The target is a glutaredoxin-like protein from the Saccharomycetales yeasts, or possibly one domain of it.

Target sequence: MRISQYLLKSVTFYTRPQCGLCGTAKTNLMAAGKTVPFDYKEVNIDEPENKEFYDLYAFDVPVMKFEDGSSEKIVMHRITTEQAIETLNSL

The binder is a helical miniprotein of 93 residues.

Starting binder: SEEAKKYLKYYLSLSDEEWDELVKKFKKGEGVEEGKKGFMALADAANMLVGKDPEAEDLAYALYSMAKNLGEYPKDELKEAVKKLAELLEKNS

Here is the predicted structure of the unmutated complex.
């Protein structure tokens, strides 16, 4: 399903290499995208240019920031596909 | 990881009395930077087993929470998490 770009929701996925929790959460999140489309952005917090996000989130990865241009919601550690759909719809 | 193995060996070597002293320090906010580093390394090791061992997900989550909030955990919970990681790493070696 295609939605106009001014209605587009986005999820920024803050992650680290070799993170099994991150892999599980990403799988669940991408499954939610089949129901509620969103723009996916990925940030590897271990990259030197992302130090500010490492300082914020290193103990909490994966961190998922849901946005629609005026609202944001943050979910940390784990997410089910159902929770991701609910979060996207609540923006 | 070699860092996780170092911290694991260290924590497993502590006597009950040494654990008591360490937990007292954590509650005072002392030694928490090294404790966070240690428990983060343990958590990362558990996190690498997620998807391979069914017990790894809850353990990784618990270890990350411990790393963030060392002064909030009683001795026996910290010791059991360390012991459980050792068991999982041995089983999956």
């Amino acid at each position: 399903m295609r939605i106009s770009q001014y209605l587009l929701k986005s999820v920024t996925f803050y992650t680290r290499p070799q993170c099994g929790l991150c892999g599980t959460a990403k799988t669940n999140l991408m499954a939610a995208g089949k129901t509620v489309p969103f723009d996916y952005k990925e940030v590897n917090i271990d990259e030197p240019e992302n130090k500010e996000f490492y300082d914020l989130y290193a103990f909490d990865v994966p961190v998922m920031k849901f946005e629609d241009g005026s609202s944001e919601k943050i979910v940390m550690h784990r997410i089910t596909t159902e929770q991701a759909i609910e979060t996207l719809n609540s923006l | 990881s070699e860092e996780a193995k170092k911290y694991l060996k260290y924590y497993l070597s502590l006597s009950d009395e040494e654990w008591d002293e360490l937990v007292k320090k954590f509650k005072k906010g002392e030694g928490v930077e090294e404790g966070k580093k240690g428990f983060m390394a343990l958590a990362d090791a558990a996190n690498m087993l997620v998807g391979k061992d069914p017990e790894a997900e809850d353990l990784a989550y618990a270890l990350y929470s411990m790393a963030k909030n060392l002064g909030e955990y009683p001795k026996d919970e910290l010791k059991e998490a360390v012991k459980k990681l050792a068991e999982l790493l041995e089983k999956n070696s």

The site of interest on the target combines helical residues (G20, L21, T24 and Y54) with loop residues (R16, Q18, C19, A58, F59, D60, H77 and R78). Every structure and every change in binding described here is a prediction; nothing has been measured. Each mutant is built on the best design so far, the current lead, and compared with it. Mutations always refer to the binder.

What does reversing a charge on the binder's helix 4 do, with K68->E? The starting design has no reliable position on the target, so no contacts can be assigned to K68. The mutant ranks worse and is no more firmly placed, which leaves no interface to explain the difference.

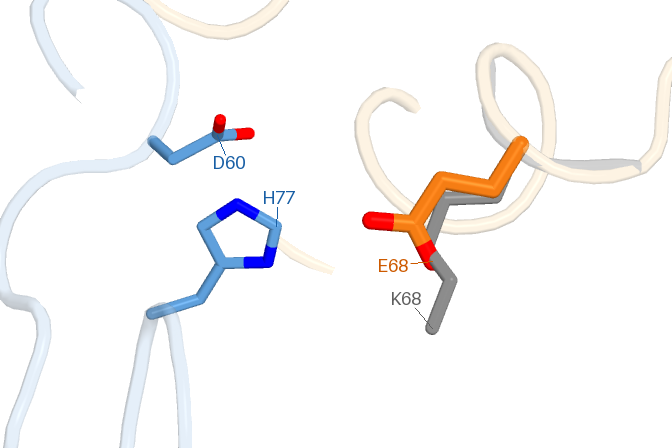
K68->E near target D60 and H77, with the old binder overlaid on the new pose; the old side chain is gray, the new one orange and target residues blue. These views use one predicted model apiece and draw its polar contacts as dashes; the text counts only contacts that most of the models share.

How about the opposite reversal on the same helix, E57->R? E57 likewise has no known partner yet. This mutant comes out behind in the prediction, again without a trustworthy pose, and the starting design remains the current lead.

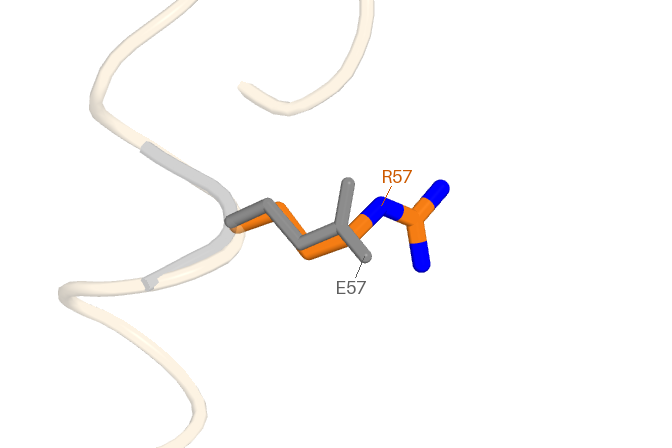
E57->R, with the old binder overlaid on the new pose and no target residue near enough to draw.

What happens when Y61->H in helix 4 is paired with N69->Y in the following loop? Neither original residue has contacts that can be trusted. The result is a large predicted gain, and this mutant becomes the current lead. A defined interface appears, in which H61 lies against target L21, H77 and R78 and hydrogen bonds to R78, while Y69 makes no lasting contact. Histidine's compact ring can both pack and accept a hydrogen bond, which plausibly suits this partly polar patch. Still, the mutations arrive together, so neither can be credited alone.

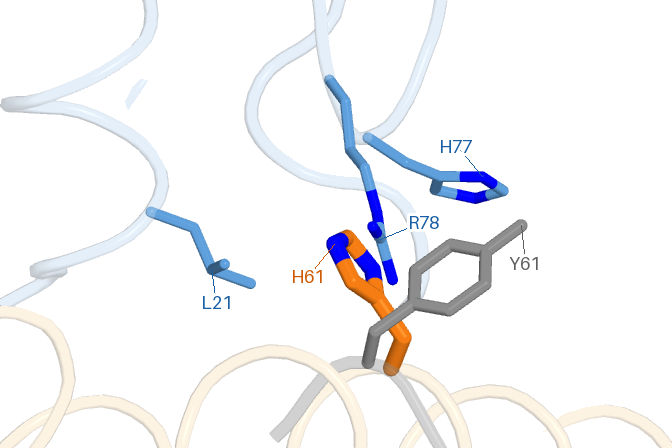
Y61->H with target L21, H77 and R78.

How does a charge fare in helix 3, with M40->K? The methionine rests on target A58 and F59. The mutant outperforms the current lead in silico and replaces it. K40 keeps that packing, presumably through the hydrocarbon stretch of its side chain, but brings a positive charge close to target R16. Like charges ordinarily repel, so the contacts do not explain the gain.

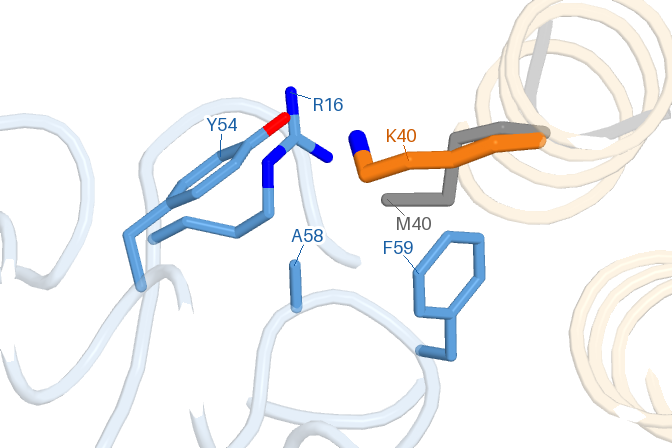
M40->K with target R16, Y54, A58 and F59.

What follows from a shorter polar side chain in helix 3, N47->S? The asparagine packs against target C19 and L21 and hydrogen bonds to the backbone of G20 and L21, while its own backbone also bonds to G20. The mutant ranks far worse. Serine retains hydrogen bonds to the same residues and still touches L21, but loses the packing on C19. This suggests that the spot rewards asparagine's reach and shape as well as its polarity.

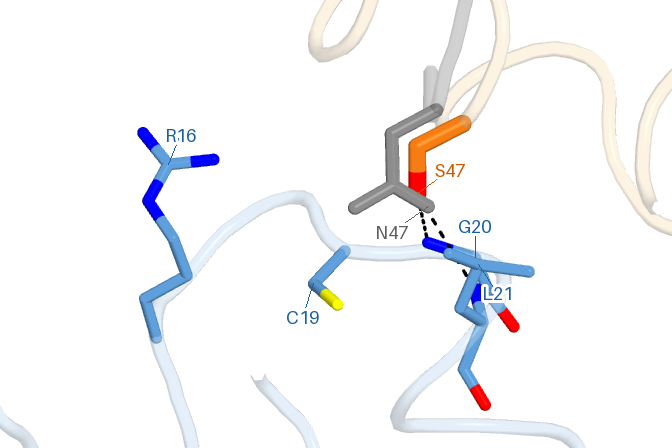
N47->S with target R16, C19, G20 and L21.

What do A67->L and K68->E do together in helix 4? Both original residues touch target F59, and K68 also packs against target D60 and forms a salt bridge with it. The pair brings a large predicted loss, and the binder no longer docks convincingly. Leucine may crowd F59, and glutamate would face D60 with a matching negative charge; either could be responsible.

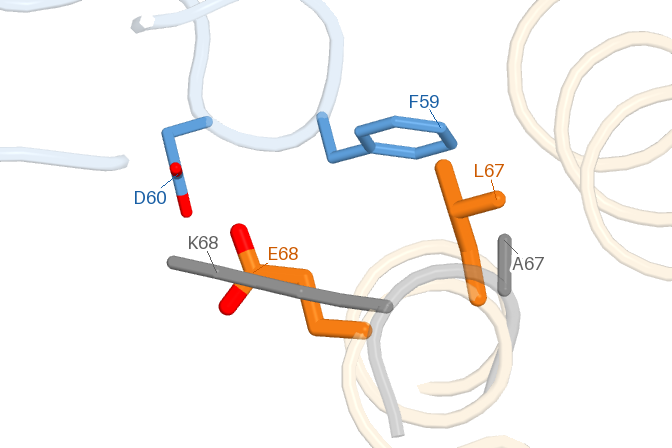
A67->L and K68->E beside target F59 and D60, with the mutant overlaid on the earlier design's pose.

What about the helix 4 neighbours E57->R and D58->E? Both original acids form salt bridges with target R78, and E57 also packs against R78 and L21. The mutant falls far behind in the prediction and has no dependable pose. D58->E preserves its charge, whereas E57->R puts one arginine near another. That makes the reversal the likelier cause, although this pair cannot separate them.

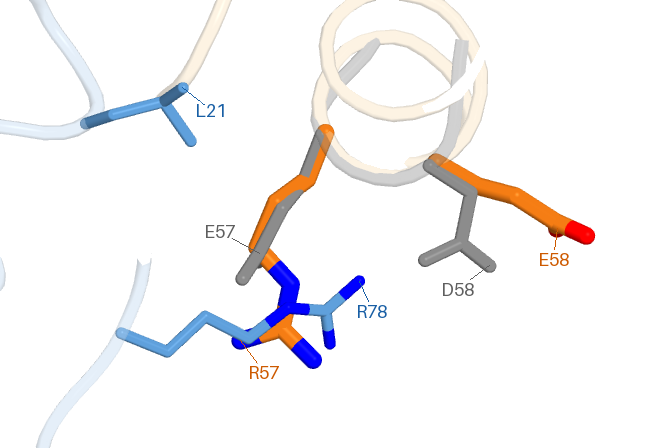
E57->R and D58->E beside target L21 and R78, with the mutant overlaid on the earlier design's pose.

What is the effect of G35->A in helix 3 together with S65->P in helix 4? Neither original residue touches the target consistently. The mutant ranks better and becomes the current lead, carrying both mutations forward. The new residues also lack steady contacts, and the salt bridges from binder E57 and D58 to target R78 disappear, so the interface offers no clear explanation. Alanine generally favors a helix more than glycine does, and proline can bend one, so a change in the binder's own shape is possible.

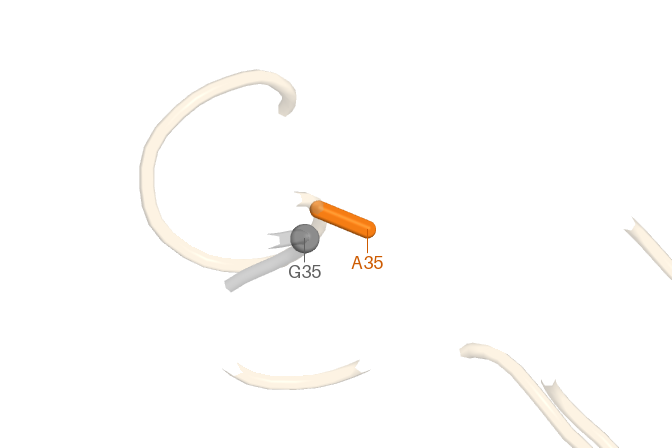
G35->A, with no target residue near enough to draw.

How does the site respond to larger residues, N47->Q and E57->W? N47 holds the target's C19 to L21 segment, and E57 now packs only on L21. The mutant underperforms by a wide margin in silico, and its placement becomes uncertain. Glutamine's extra carbon could carry the amide past its backbone partners, while tryptophan may be too bulky beside L21.

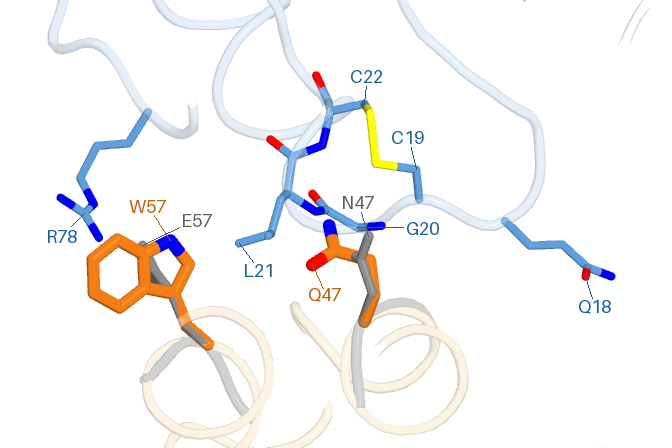
N47->Q and E57->W beside target Q18 to C22 and R78, with the mutant overlaid on the earlier design's pose.

What comes of K40->D with N47->G? K40 lies on target A58 and F59, near R16, and N47 bonds to the backbone of target G20 and L21. The predicted loss is large, with no credible pose left. Aspartate might complement R16 in charge, but it offers little surface for packing, and glycine removes the side chain at 47 altogether. Any benefit from charge appears too small to offset the rest.

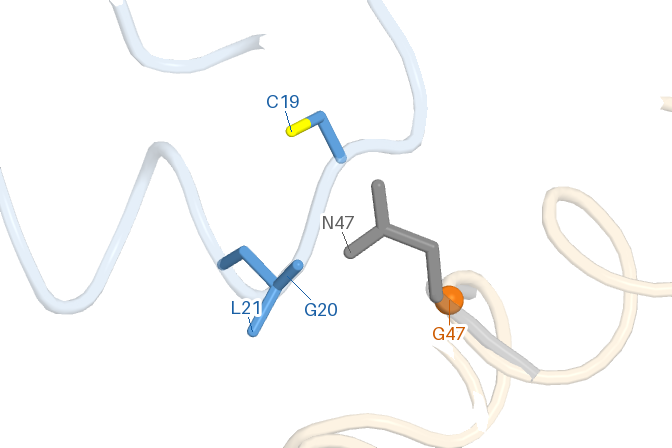
N47->G beside target C19, G20 and L21, with the mutant overlaid on the earlier design's pose.

What if two charges become neutral, through D44->Q in helix 3 and K68->Y? D44 forms a salt bridge with target R16, while K68 forms one with D60 and packs on F59. This mutant ranks far below the current lead and finds no settled position. Both replacements can hydrogen bond, but neither can form an ion pair, so the loss of one or both bridges is a likely cause.

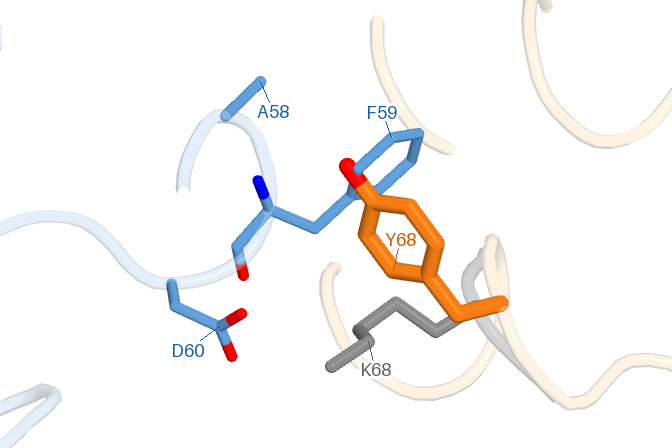
K68->Y beside target A58, F59 and D60, with the mutant overlaid on the earlier design's pose.

How do V50->I and E57->N play out? V50, in the loop between helices 3 and 4, packs on target G20 and L21, and E57 also touches L21. The mutant comes out far behind in the prediction, with an unreliable pose. Isoleucine's added carbon may not fit so close to the target backbone, or the shorter, neutral asparagine may be a poor substitute for glutamate.

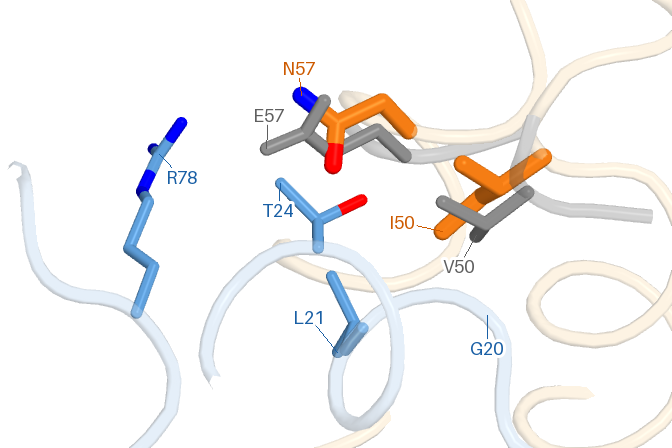
V50->I and E57->N with target G20, L21, T24 and R78.

What does D44->R do by itself? The aspartate is the salt bridge partner of target R16. The mutation produces a large predicted loss, and the pose shifts. R44 packs against target R16 and F59 and hydrogen bonds to the backbone of Q18, but sets its positive charge beside R16. Binder K40 leaves A58, F59 and R16 to pair with target D60, and binder Y64 gains contact with target H77. These new contacts apparently cannot replace the original arrangement, which supports keeping an acid at 44.

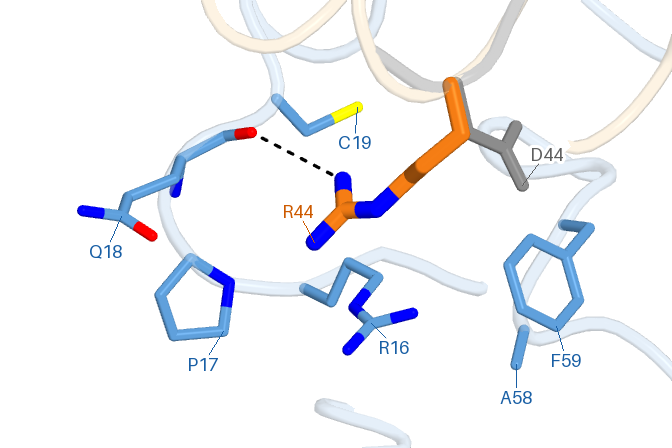
D44->R with target R16 to C19, A58 and F59, the old binder overlaid on the new pose.

What about K40->Q alongside A60->L in helix 4? K40 packs on target A58 and F59 near R16, and binder A60 only grazes target L21. The mutant ranks far worse, and its docking is in doubt. Glutamine removes the like charge near R16 but may pack less well, and leucine may need more room than position 60 offers.

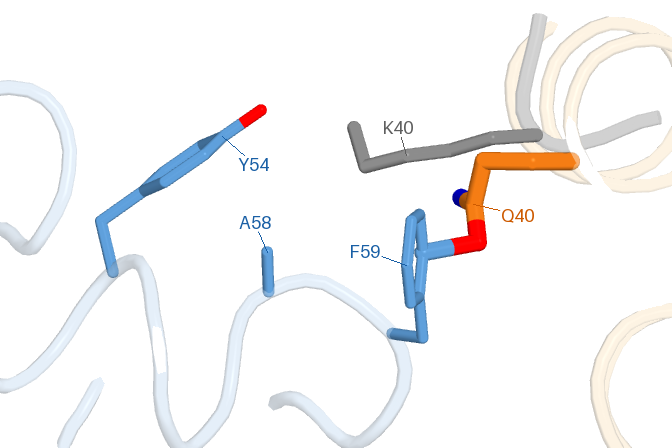
K40->Q with target Y54, A58 and F59.

How do hydrophobic replacements in helix 3 fare, with K36->V and N47->L? K36 just brushes target F59, whereas N47 packs and hydrogen bonds along C19 to L21. The mutant strongly underperforms in silico and lacks a convincing pose. Leucine is close to asparagine in size, but its side chain cannot hydrogen bond. That may be the main problem, though valine could contribute.

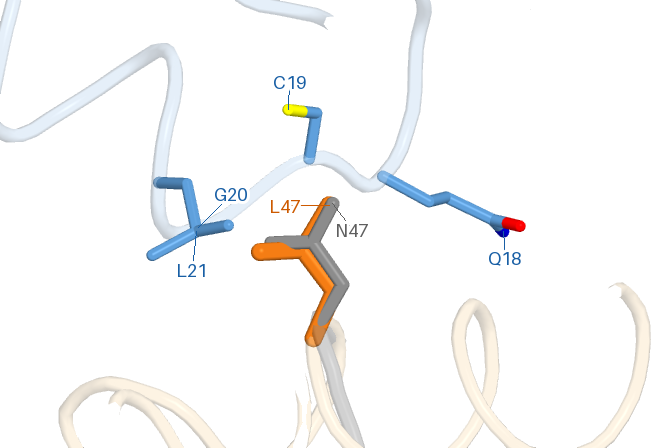
N47->L beside target Q18 to L21, with the mutant overlaid on the earlier design's pose.

What follows from M48->Q in helix 3 with K68->D? M48 packs against target Q18, and K68 touches F59 and pairs with D60. The prediction puts this mutant far behind, with no dependable interface. Aspartate would repel D60 and offer F59 less surface, in keeping with the other mutants that give up this lysine. The role of M48->Q remains unresolved.

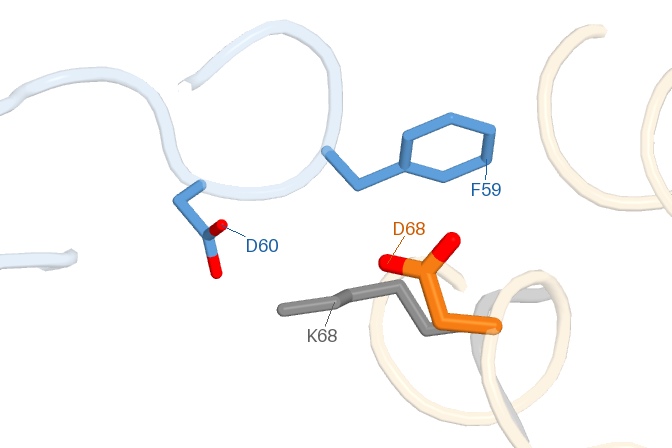
K68->D beside target F59 and D60, with the mutant overlaid on the earlier design's pose.

How does N47->Q behave when its partner is Y64->M in helix 4? N47 sits against target C19 to L21, and Y64 packs on F59. Here too the predicted loss is large and the pose uncertain. The longer amide may miss its hydrogen bonds, and flexible methionine may match F59 less well than an aromatic ring does.

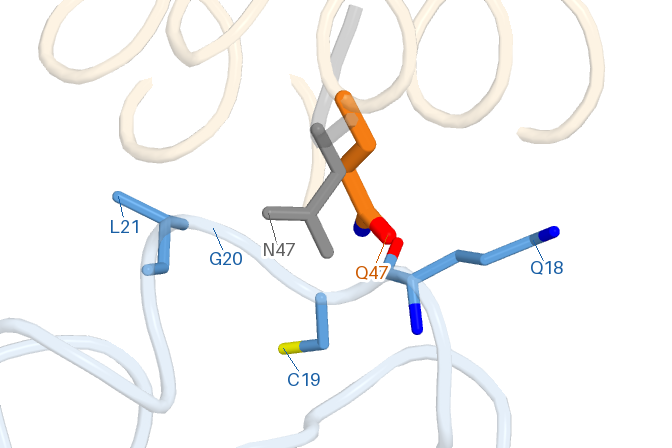
N47->Q with target Q18, C19, G20 and L21.

What does E2->D do in helix 1? E2 has no steady contact with the target. The mutant ranks about the same, and the current lead stays. D2 makes no steady contact either, so a swap that keeps the charge probably alters little that the target encounters.

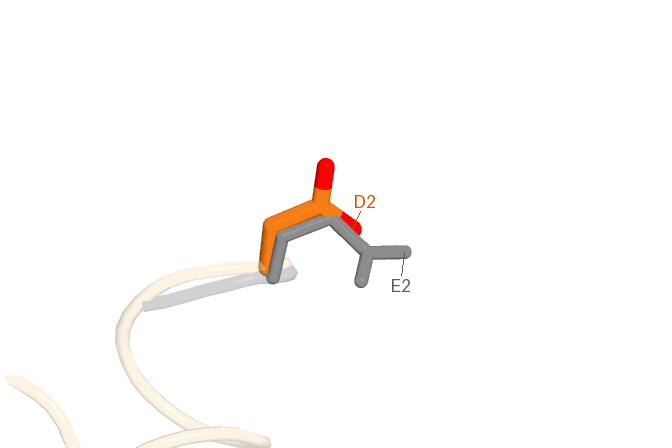
E2->D, with no target residue near enough to draw.

And how does E57->R fare alone, now that there is a defined interface? In the current lead, E57 packs on target L21 without a salt bridge to R78. The mutant ranks far worse and cannot be placed with confidence. Arginine may fit poorly beside L21 or be repelled by R78. Since mutants carrying tryptophan or asparagine here also lose, albeit with other mutations, glutamate's combination of size and charge may be what suits this position.

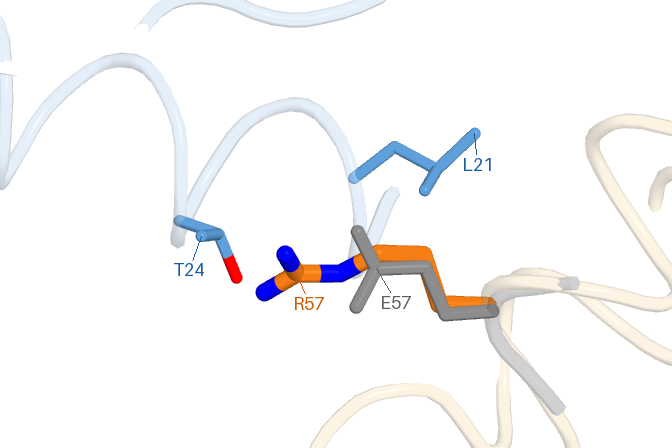
E57->R beside target L21 and T24, with the mutant overlaid on the earlier design's pose.

The best design overall carries G35->A, M40->K, Y61->H, S65->P and N69->Y. It ranks far better than the start and has a confidently predicted interface.

Final binder: SEEAKKYLKYYLSLSDEEWDELVKKFKKGEGVEEAKKGFKALADAANMLVGKDPEAEDLAHALYPMAKYLGEYPKDELKEAVKKLAELLEKNS

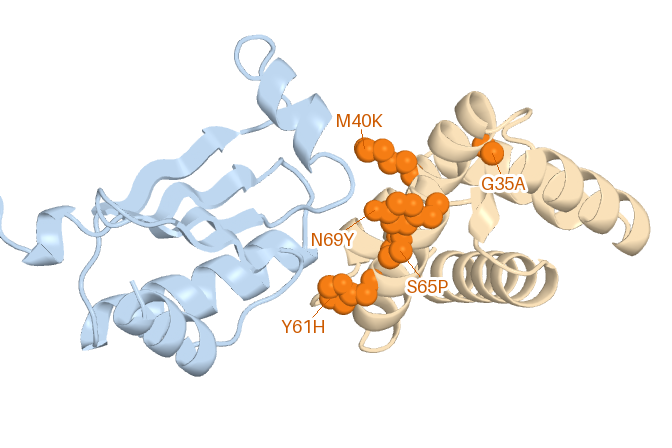
The final complex, with the target pale blue, the binder pale orange and side chains that differ from the start shown as orange spheres.

For this target, the predictions favor a binder that grips the C19 to L21 segment and covers F59, with complementary charges alongside. Asparagine at binder position 47 supplies both packing and hydrogen bonds to the target backbone. V50 and E57 pack on target L21, M48 rests on Q18, and the compact, polar ring of H61 meets L21, H77 and R78. Around target F59 lie the long chains of binder K40 and K68, aromatic Y64 and small A67. An acid at 44 pairs with target R16, and the lysine at 68 pairs with D60.

The predictions argue most directly against serine at 47 and arginine at 44 or 57, each tested alone. They also disfavor other replacements at 47, giving up the positive charge at 68, and adding bulk at 50, 60 or 67, although that evidence comes mostly from paired mutations.